User: What surface does this nanobody cover on its target, a DUF1828 domain-containing protein?

Target: MSLFEKQINHYYNETGLERFNKLYSIEYVTNFEDNEGDGITYSQDVNRGTYSDDGNCIYLLSLETDNWVRVAERICNRYGCELDVDNEELVAKEDYILVQTMLAIYAWIEFKEG

Starting nanobody: QVQLQESGGGLVQAGGSLRLSCTTSGFTMRRYIISWFRQAPGEEREFVGEIMSGHSKARYADSVKGRFTISRDNAKNTFYLQMNSLKTEDTAVYYCARRGPGADRGATESYDPWGQGTQVTVSS

Predicted structure:
Amino acid sequence: MSLFEKQINHYYNETGLERFNKLYSIEYVTNFEDNEGDGITYSQDVNRGTYSDDGNCIYLLSLETDNWVRVAERICNRYGCELDVDNEELVAKEDYILVQTMLAIYAWIEFKEG
Amino acid sequence: QVQLQESGGGLVQAGGSLRLSCTTSGFTMRRYIISWFRQAPGEEREFVGEIMSGHSKARYADSVKGRFTISRDNAKNTFYLQMNSLKTEDTAVYYCARRGPGADRGATESYDPWGQGTQVTVSS
Repeated sequence: MSLFEKQINHYYNETGLERFNKLYSIEYVTNFEDNEGDGITYSQDVNRGTYSDDGNCIYLLSLETDNWVRVAERICNRYGCELDVDNEELVAKEDYILVQTMLAIYAWIEFKEG
Repeated sequence: QVQLQESGGGLVQAGGSLRLSCTTSGFTMRRYIISWFRQAPGEEREFVGEIMSGHSKARYADSVKGRFTISRDNAKNTFYLQMNSLKTEDTAVYYCARRGPGADRGATESYDPWGQGTQVTVSS
């Protein structure tokens, strides 16, 4: 937490009446950058409370290796993060687990080429 | 209503270049993938390449890697397929289509919408 500069964006489901629209996701923006130089973000599912990379980290990994499932599984196991292979995303119960896993994957991408 | 419209197809000599456009409208999703496909007469539809919204790096089929480049212009809501070093075997109708990030890339059902297609003909 103290390593982040947080920015919080709220997203709502529409219900047909604006006063009943429900918050469904909260997006957090970190001080870290991905391998494209963009700020790393993640989201929280309001109903489940779990955190996700929204598939952004997995997408970049999948560009670097056809073996991305195996790579991501090993790193997820290291930090207690879950890999959702079907949705091609990272999911974690705690945001620090998710962020640590994302940073580890980005480090793998950076250093696999030399 | 979500729509995709391809443009930029035409006749070009082998070794030449052509740029296709895929103009998007009505998208409400934050995260999506725009994929390019092509289909020659009597052939199955072939994956060409794809890019996720918000990213600058794309994925390509081996047959076009190094010759084709996918890019985008956020201000125009348009994705581009730059095709260089064209070969007669690149002759096809080219389509752009949208899928969600977790959808099966190999399944036609994963894509909604599809564009109408634009013909590219490469003469020898």

Model: It covers a helix carrying target N56, Y59, L60 and L63, along with nearby loops and strands rich in acidic residues. The binder's CDR2 loop lies against the helix and target E36, while CDR1 reaches target Y11, E27 and D54. Every structure and outcome here is computed, and none is measured.

User: Does the design with S to T at position 56 gain or lose affinity?

Model: It gains predicted affinity and becomes the working design. Like serine, this CDR2 threonine hydrogen-bonds to target E36 through backbone and side chain. Binder R59 also comes to rest against target L63, so the added methyl group may help settle the loop.

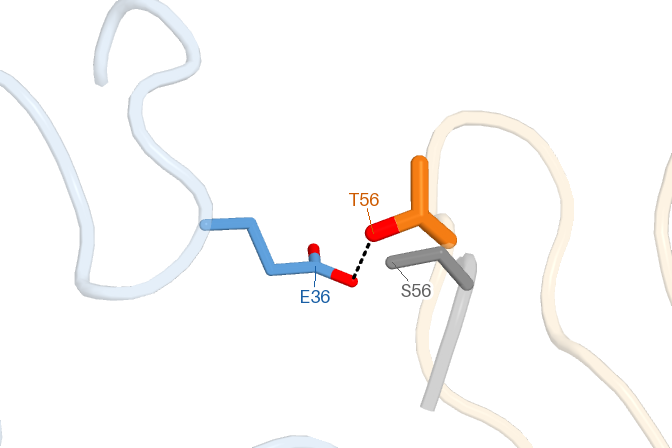
S to T at binder position 56, with the old side chain in gray, the new one in orange and target E36 in blue. Here and below, any dashes link polar atoms that lie close in one sampled model; some don't hold up in repeat predictions, and the text doesn't count them.

User: Does A to L at position 58 hurt or help binding?

Model: It hurts predicted binding badly, so alanine stays. This CDR2 alanine only grazes target Y59 and L63, and with leucine the binder cannot be placed reliably. There may be too little room for a larger side chain.

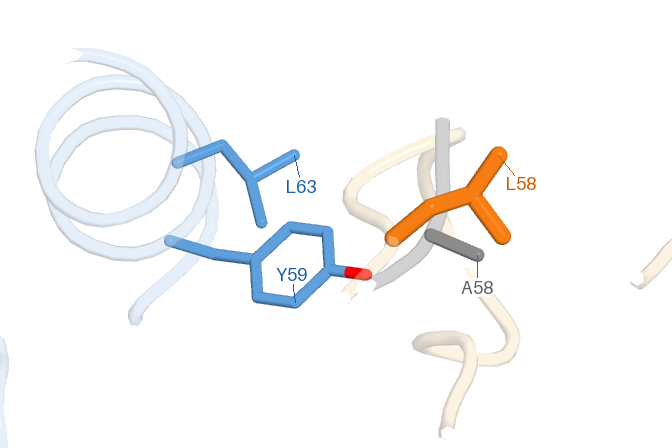
A to L at position 58, overlaid on the earlier pose, with target Y59 and L63.

User: What happens to binding with P to H at position 101?

Model: It is predicted to rise sharply, and the edit joins the working design. Proline in CDR3 scarcely reaches target N87. Histidine hydrogen-bonds to the backbones of target G55 and E88, and sits against those residues and target Y59. Its flat, polar ring seems to supply both fit and hydrogen bonding.

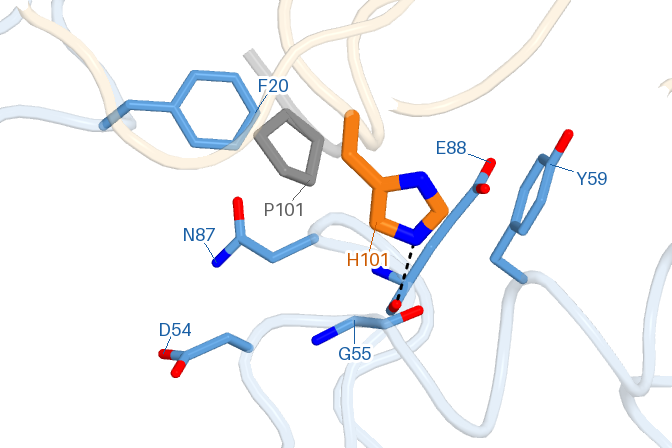
P to H at position 101, with target G55, Y59, N87 and E88.

User: Is binding diminished by R to L at position 59?

Model: Yes, predicted binding is greatly diminished, and arginine stays. This CDR2 arginine hydrogen-bonds to the backbone and side chain of target S62 and leans on target L63. Leucine's side chain cannot form such bonds, which may be why no dependable pose emerges.

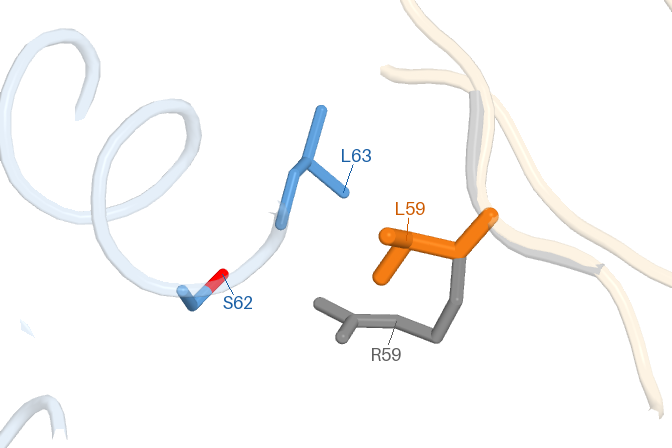
R to L at position 59, overlaid on the earlier pose, with target S62 and L63.

User: Tell me whether G to R at position 102 gains or loses affinity.

Model: It loses predicted affinity, so glycine remains. The CDR3 glycine brushes target R19, D86, N87 and E88. Arginine forms salt bridges with target D54 and E89, but the pose shifts. Binder H101 moves toward target D54, giving up its packing with target G55 and Y59 and its bond to the E88 backbone. Those losses seem to outweigh the new charge pairs.

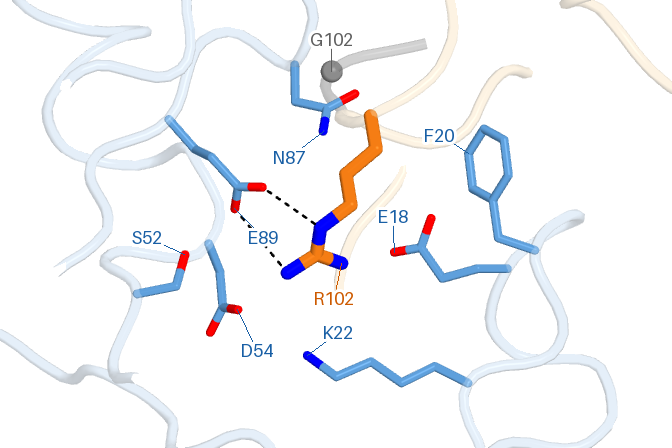
G to R at position 102, with the old binder overlaid on the new pose near target D54, N87 and E89.

User: Say whether G to Q at position 100 hurts or helps.

Model: It helps predicted binding and is carried forward. The CDR3 glycine lightly touches target F20, while glutamine makes no lasting contact with the target. The contacts do not explain the gain, though replacing glycine might make the loop less flexible.

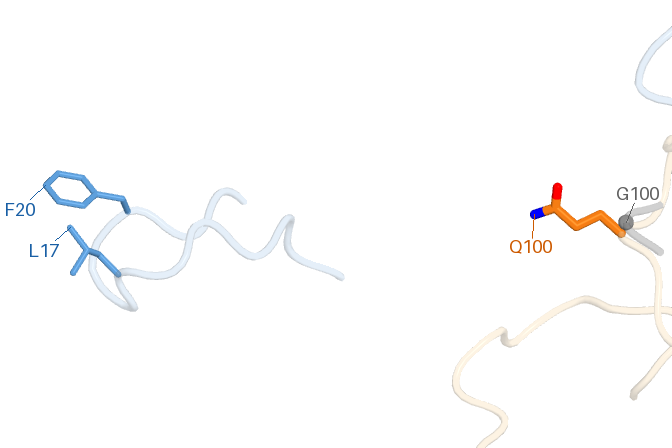
G to Q at position 100, with target L17 and F20.

User: What happens to binding with R to F at position 59?

Model: It is expected to fall steeply, so the working design keeps arginine. Phenylalanine still lies against target L63 but loses the hydrogen bonds to target S62. Hydrophobic contact alone appears insufficient on this part of the helix.

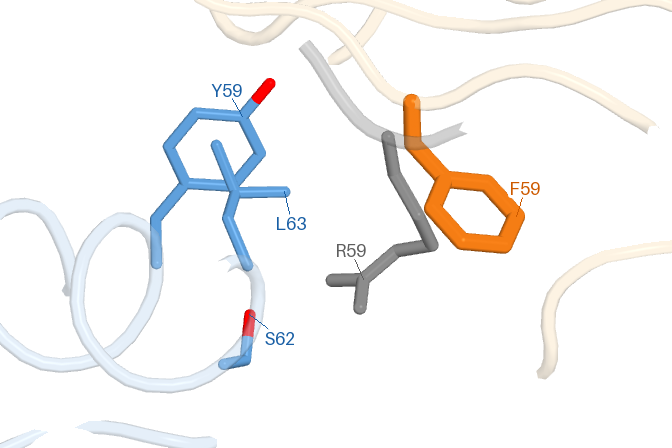
R to F at position 59, with target Y59, S62 and L63.

User: Is binding diminished by H to K at position 101?

Model: Yes, the predicted loss is large, and histidine stays. Lysine trades histidine's contacts with target G55, Y59 and E88 for a bond to the target D54 backbone and a salt bridge with target E89. The pose shifts, and binder R59 loses its bond to the target S62 backbone. A flexible, charged chain seems a poor substitute for the ring.

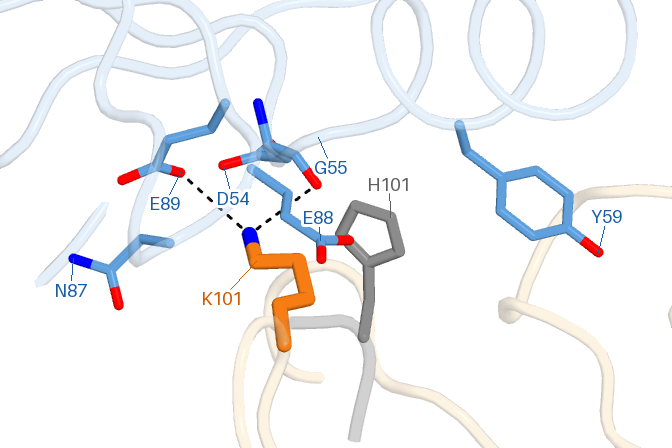
H to K at position 101, with target D54, G55, Y59, E88 and E89.

User: Does the design with G to Y at position 54 gain or lose affinity?

Model: It loses computed affinity and is set aside. Glycine and tyrosine alike only skim target D38 from CDR2, so the contacts offer no explanation. The loop may need glycine's small size or backbone freedom.

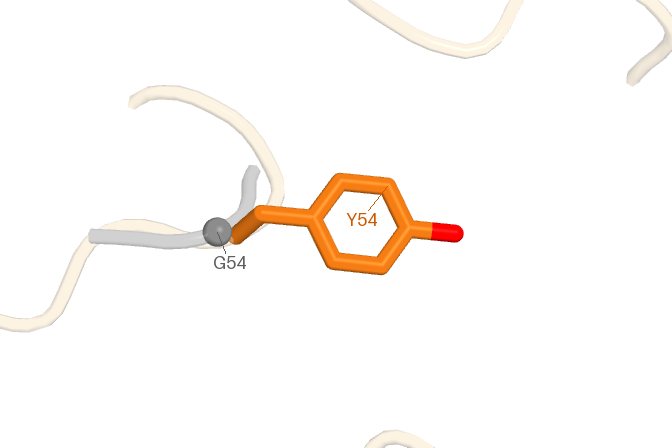
G to Y at position 54, with no target residue close enough to be drawn.

User: Does M to L at position 52 hurt or help?

Model: It hurts greatly in the prediction, so methionine remains. This CDR2 methionine rests on target Y59 and hydrogen-bonds to it through its own backbone. Leucine touches target N56 and Y59 but lacks that bond, and binder R59 loses its bond to the target S62 backbone. The branched side chain may seat the loop less well.

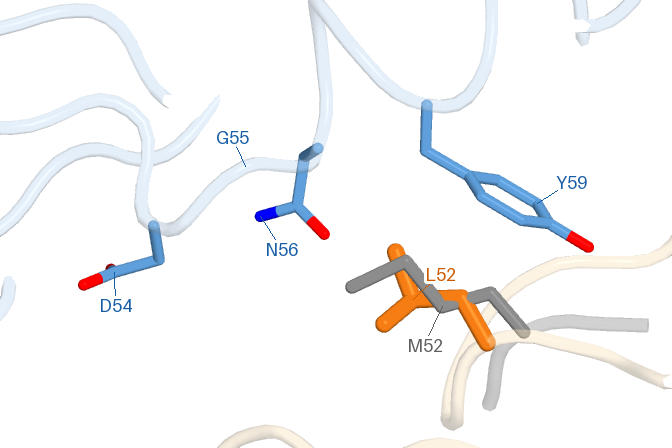
M to L at position 52, with target N56 and Y59.

User: What happens to binding with R to H at position 59?

Model: Predicted binding drops sharply, and arginine is retained. No reliable pose is found to compare with arginine's hold on target S62 and L63. Histidine can hydrogen-bond, so polarity alone seems inadequate, and arginine's reach or charge may matter too.

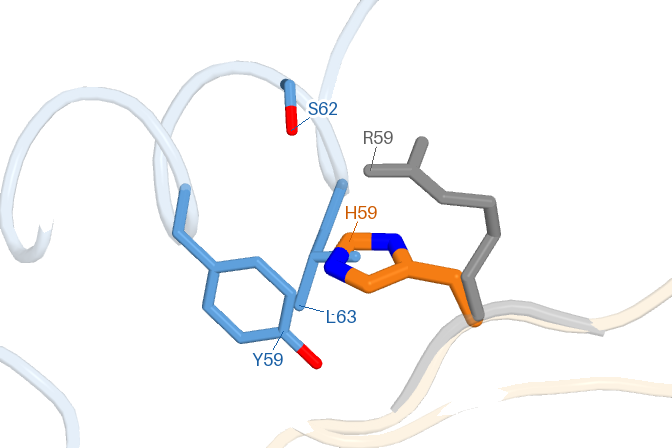
R to H at position 59, overlaid on the earlier pose, with target Y59, S62 and L63.

User: Is binding diminished by H to A at position 55?

Model: Yes, modelled binding is far weaker, so histidine stays. This CDR2 ring hydrogen-bonds to target E36 and N56 and nestles among them and target Y59 and L60. Alanine yields no trustworthy pose, plausibly because it removes a link between the target's loop and helix.

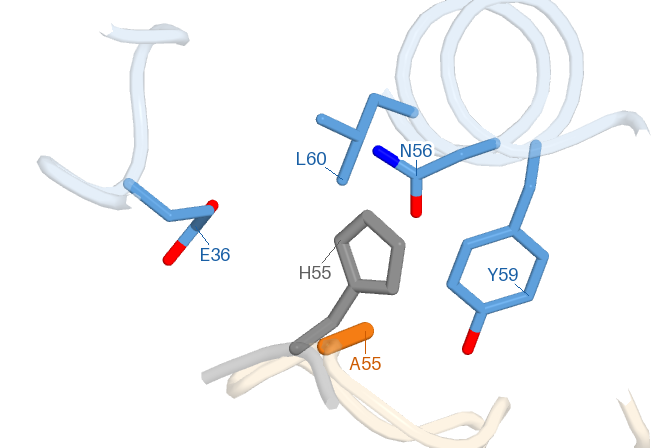
H to A at position 55, with target E36, N56, Y59 and L60.

User: Tell me whether R to W at position 59 gains or loses affinity.

Model: It loses a great deal of predicted affinity and is not kept. Tryptophan preserves contact with target L63 but, despite its ring NH, makes none of arginine's hydrogen bonds to target S62. A rigid ring probably cannot put a donor in the same place.

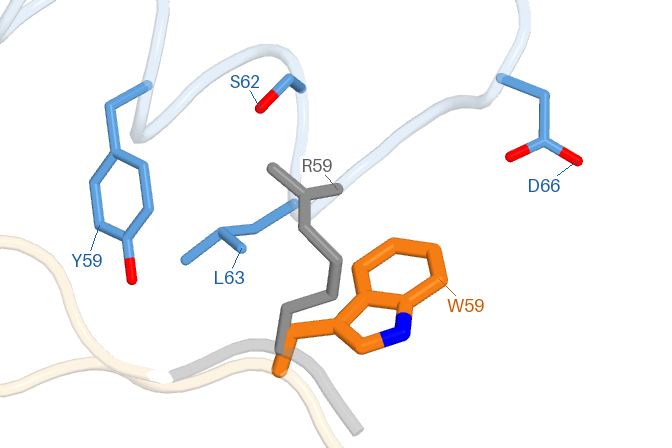
R to W at position 59, with target Y59, S62, L63 and D66.

User: Say whether G to I at position 54 hurts or helps.

Model: It hurts predicted binding severely, so glycine stays. Glycine has only a glancing contact with target D38, yet isoleucine leaves the binder without a convincing placement. Isoleucine branches next to the backbone and may strain this loop more than tyrosine does.

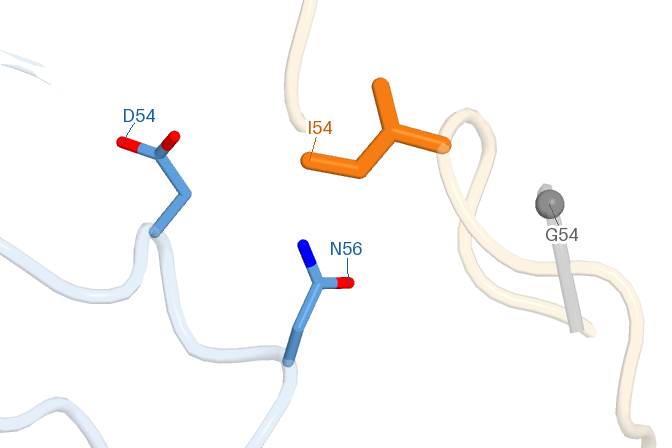
G to I at position 54, with target D54 and N56.

User: What happens to binding with H to I at position 55?

Model: It is predicted to fall a long way, and histidine remains. Isoleucine still fits against target N56, Y59 and L60 but loses the hydrogen bonds to target E36 and N56. Binder T56 switches its bonds from target E36 to D38, and binder K57 exchanges its backbone bond to target E36 for a salt bridge. Histidine seems to organize its neighbors' bonding as well as filling space.

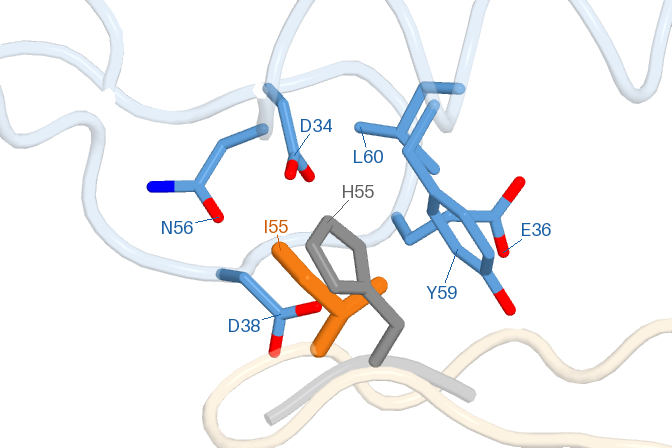
H to I at position 55, with target E36, D38, N56, Y59 and L60.

User: Is binding diminished by R to K at position 31?

Model: No, predicted binding is about the same, and the working design keeps arginine. Either CDR1 side chain lies against target D54. Lysine adds a salt bridge to it without clear benefit, perhaps because the cost of shedding water offsets the attraction.

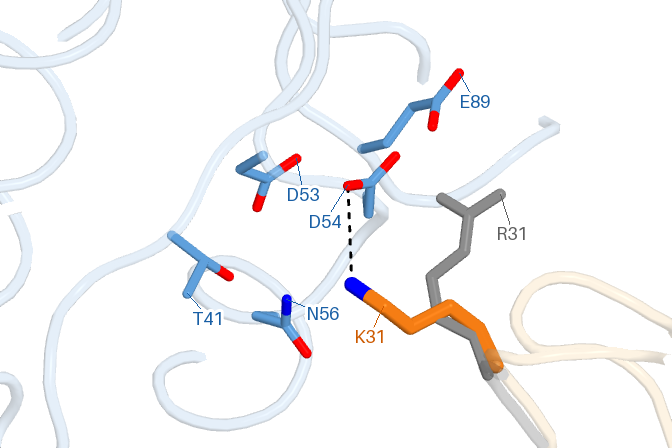
R to K at position 31, with target D53, D54 and N56.

User: Which design ranks best overall?

Model: The best combines S to T at position 56, G to Q at position 100 and P to H at position 101. It is predicted to bind far better than the start, with a confidently modelled interface.

Its sequence is: QVQLQESGGGLVQAGGSLRLSCTTSGFTMRRYIISWFRQAPGEEREFVGEIMSGHTKARYADSVKGRFTISRDNAKNTFYLQMNSLKTEDTAVYYCARRQHGADRGATESYDPWGQGTQVTVSS

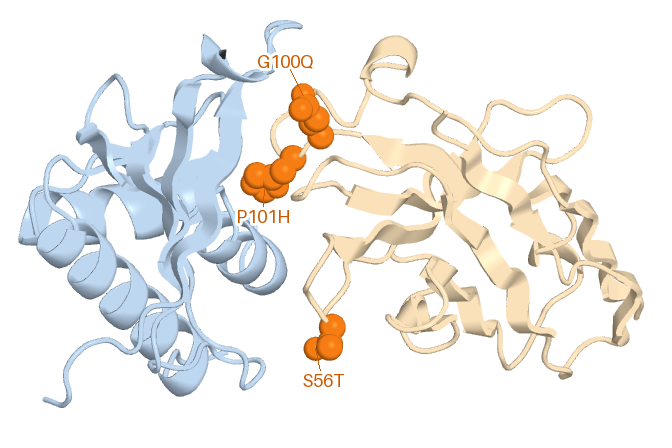
The whole final complex, with the target in pale blue, the binder in pale orange and side chains that differ from the start as orange spheres.

User: What does this target want from a binder?

Model: The predictions favor a CDR2 that combines close packing with well-placed hydrogen bonds. That means methionine at binder position 52 against target Y59, histidine at 55 between target E36 and the helix, and a long arginine at 59 reaching target S62 and L63. Threonine is preferred to serine at binder position 56, where it holds target E36 alongside binder K57.

In CDR3 they favor histidine at 101, against target G55, Y59 and E88, and glutamine at 100, whose benefit may be indirect. In CDR1, binder R30 rests on target Y11, and position 31 accepts arginine or lysine beside target D54.

They disfavor bulky replacements for binder G54, A58 and G102, leucine at 52, and side chains at 55 or 59 that keep the packing but lose the hydrogen bonds. Although this surface is acidic, they also disfavor added positive charges in CDR3 that win salt bridges while shifting the pose.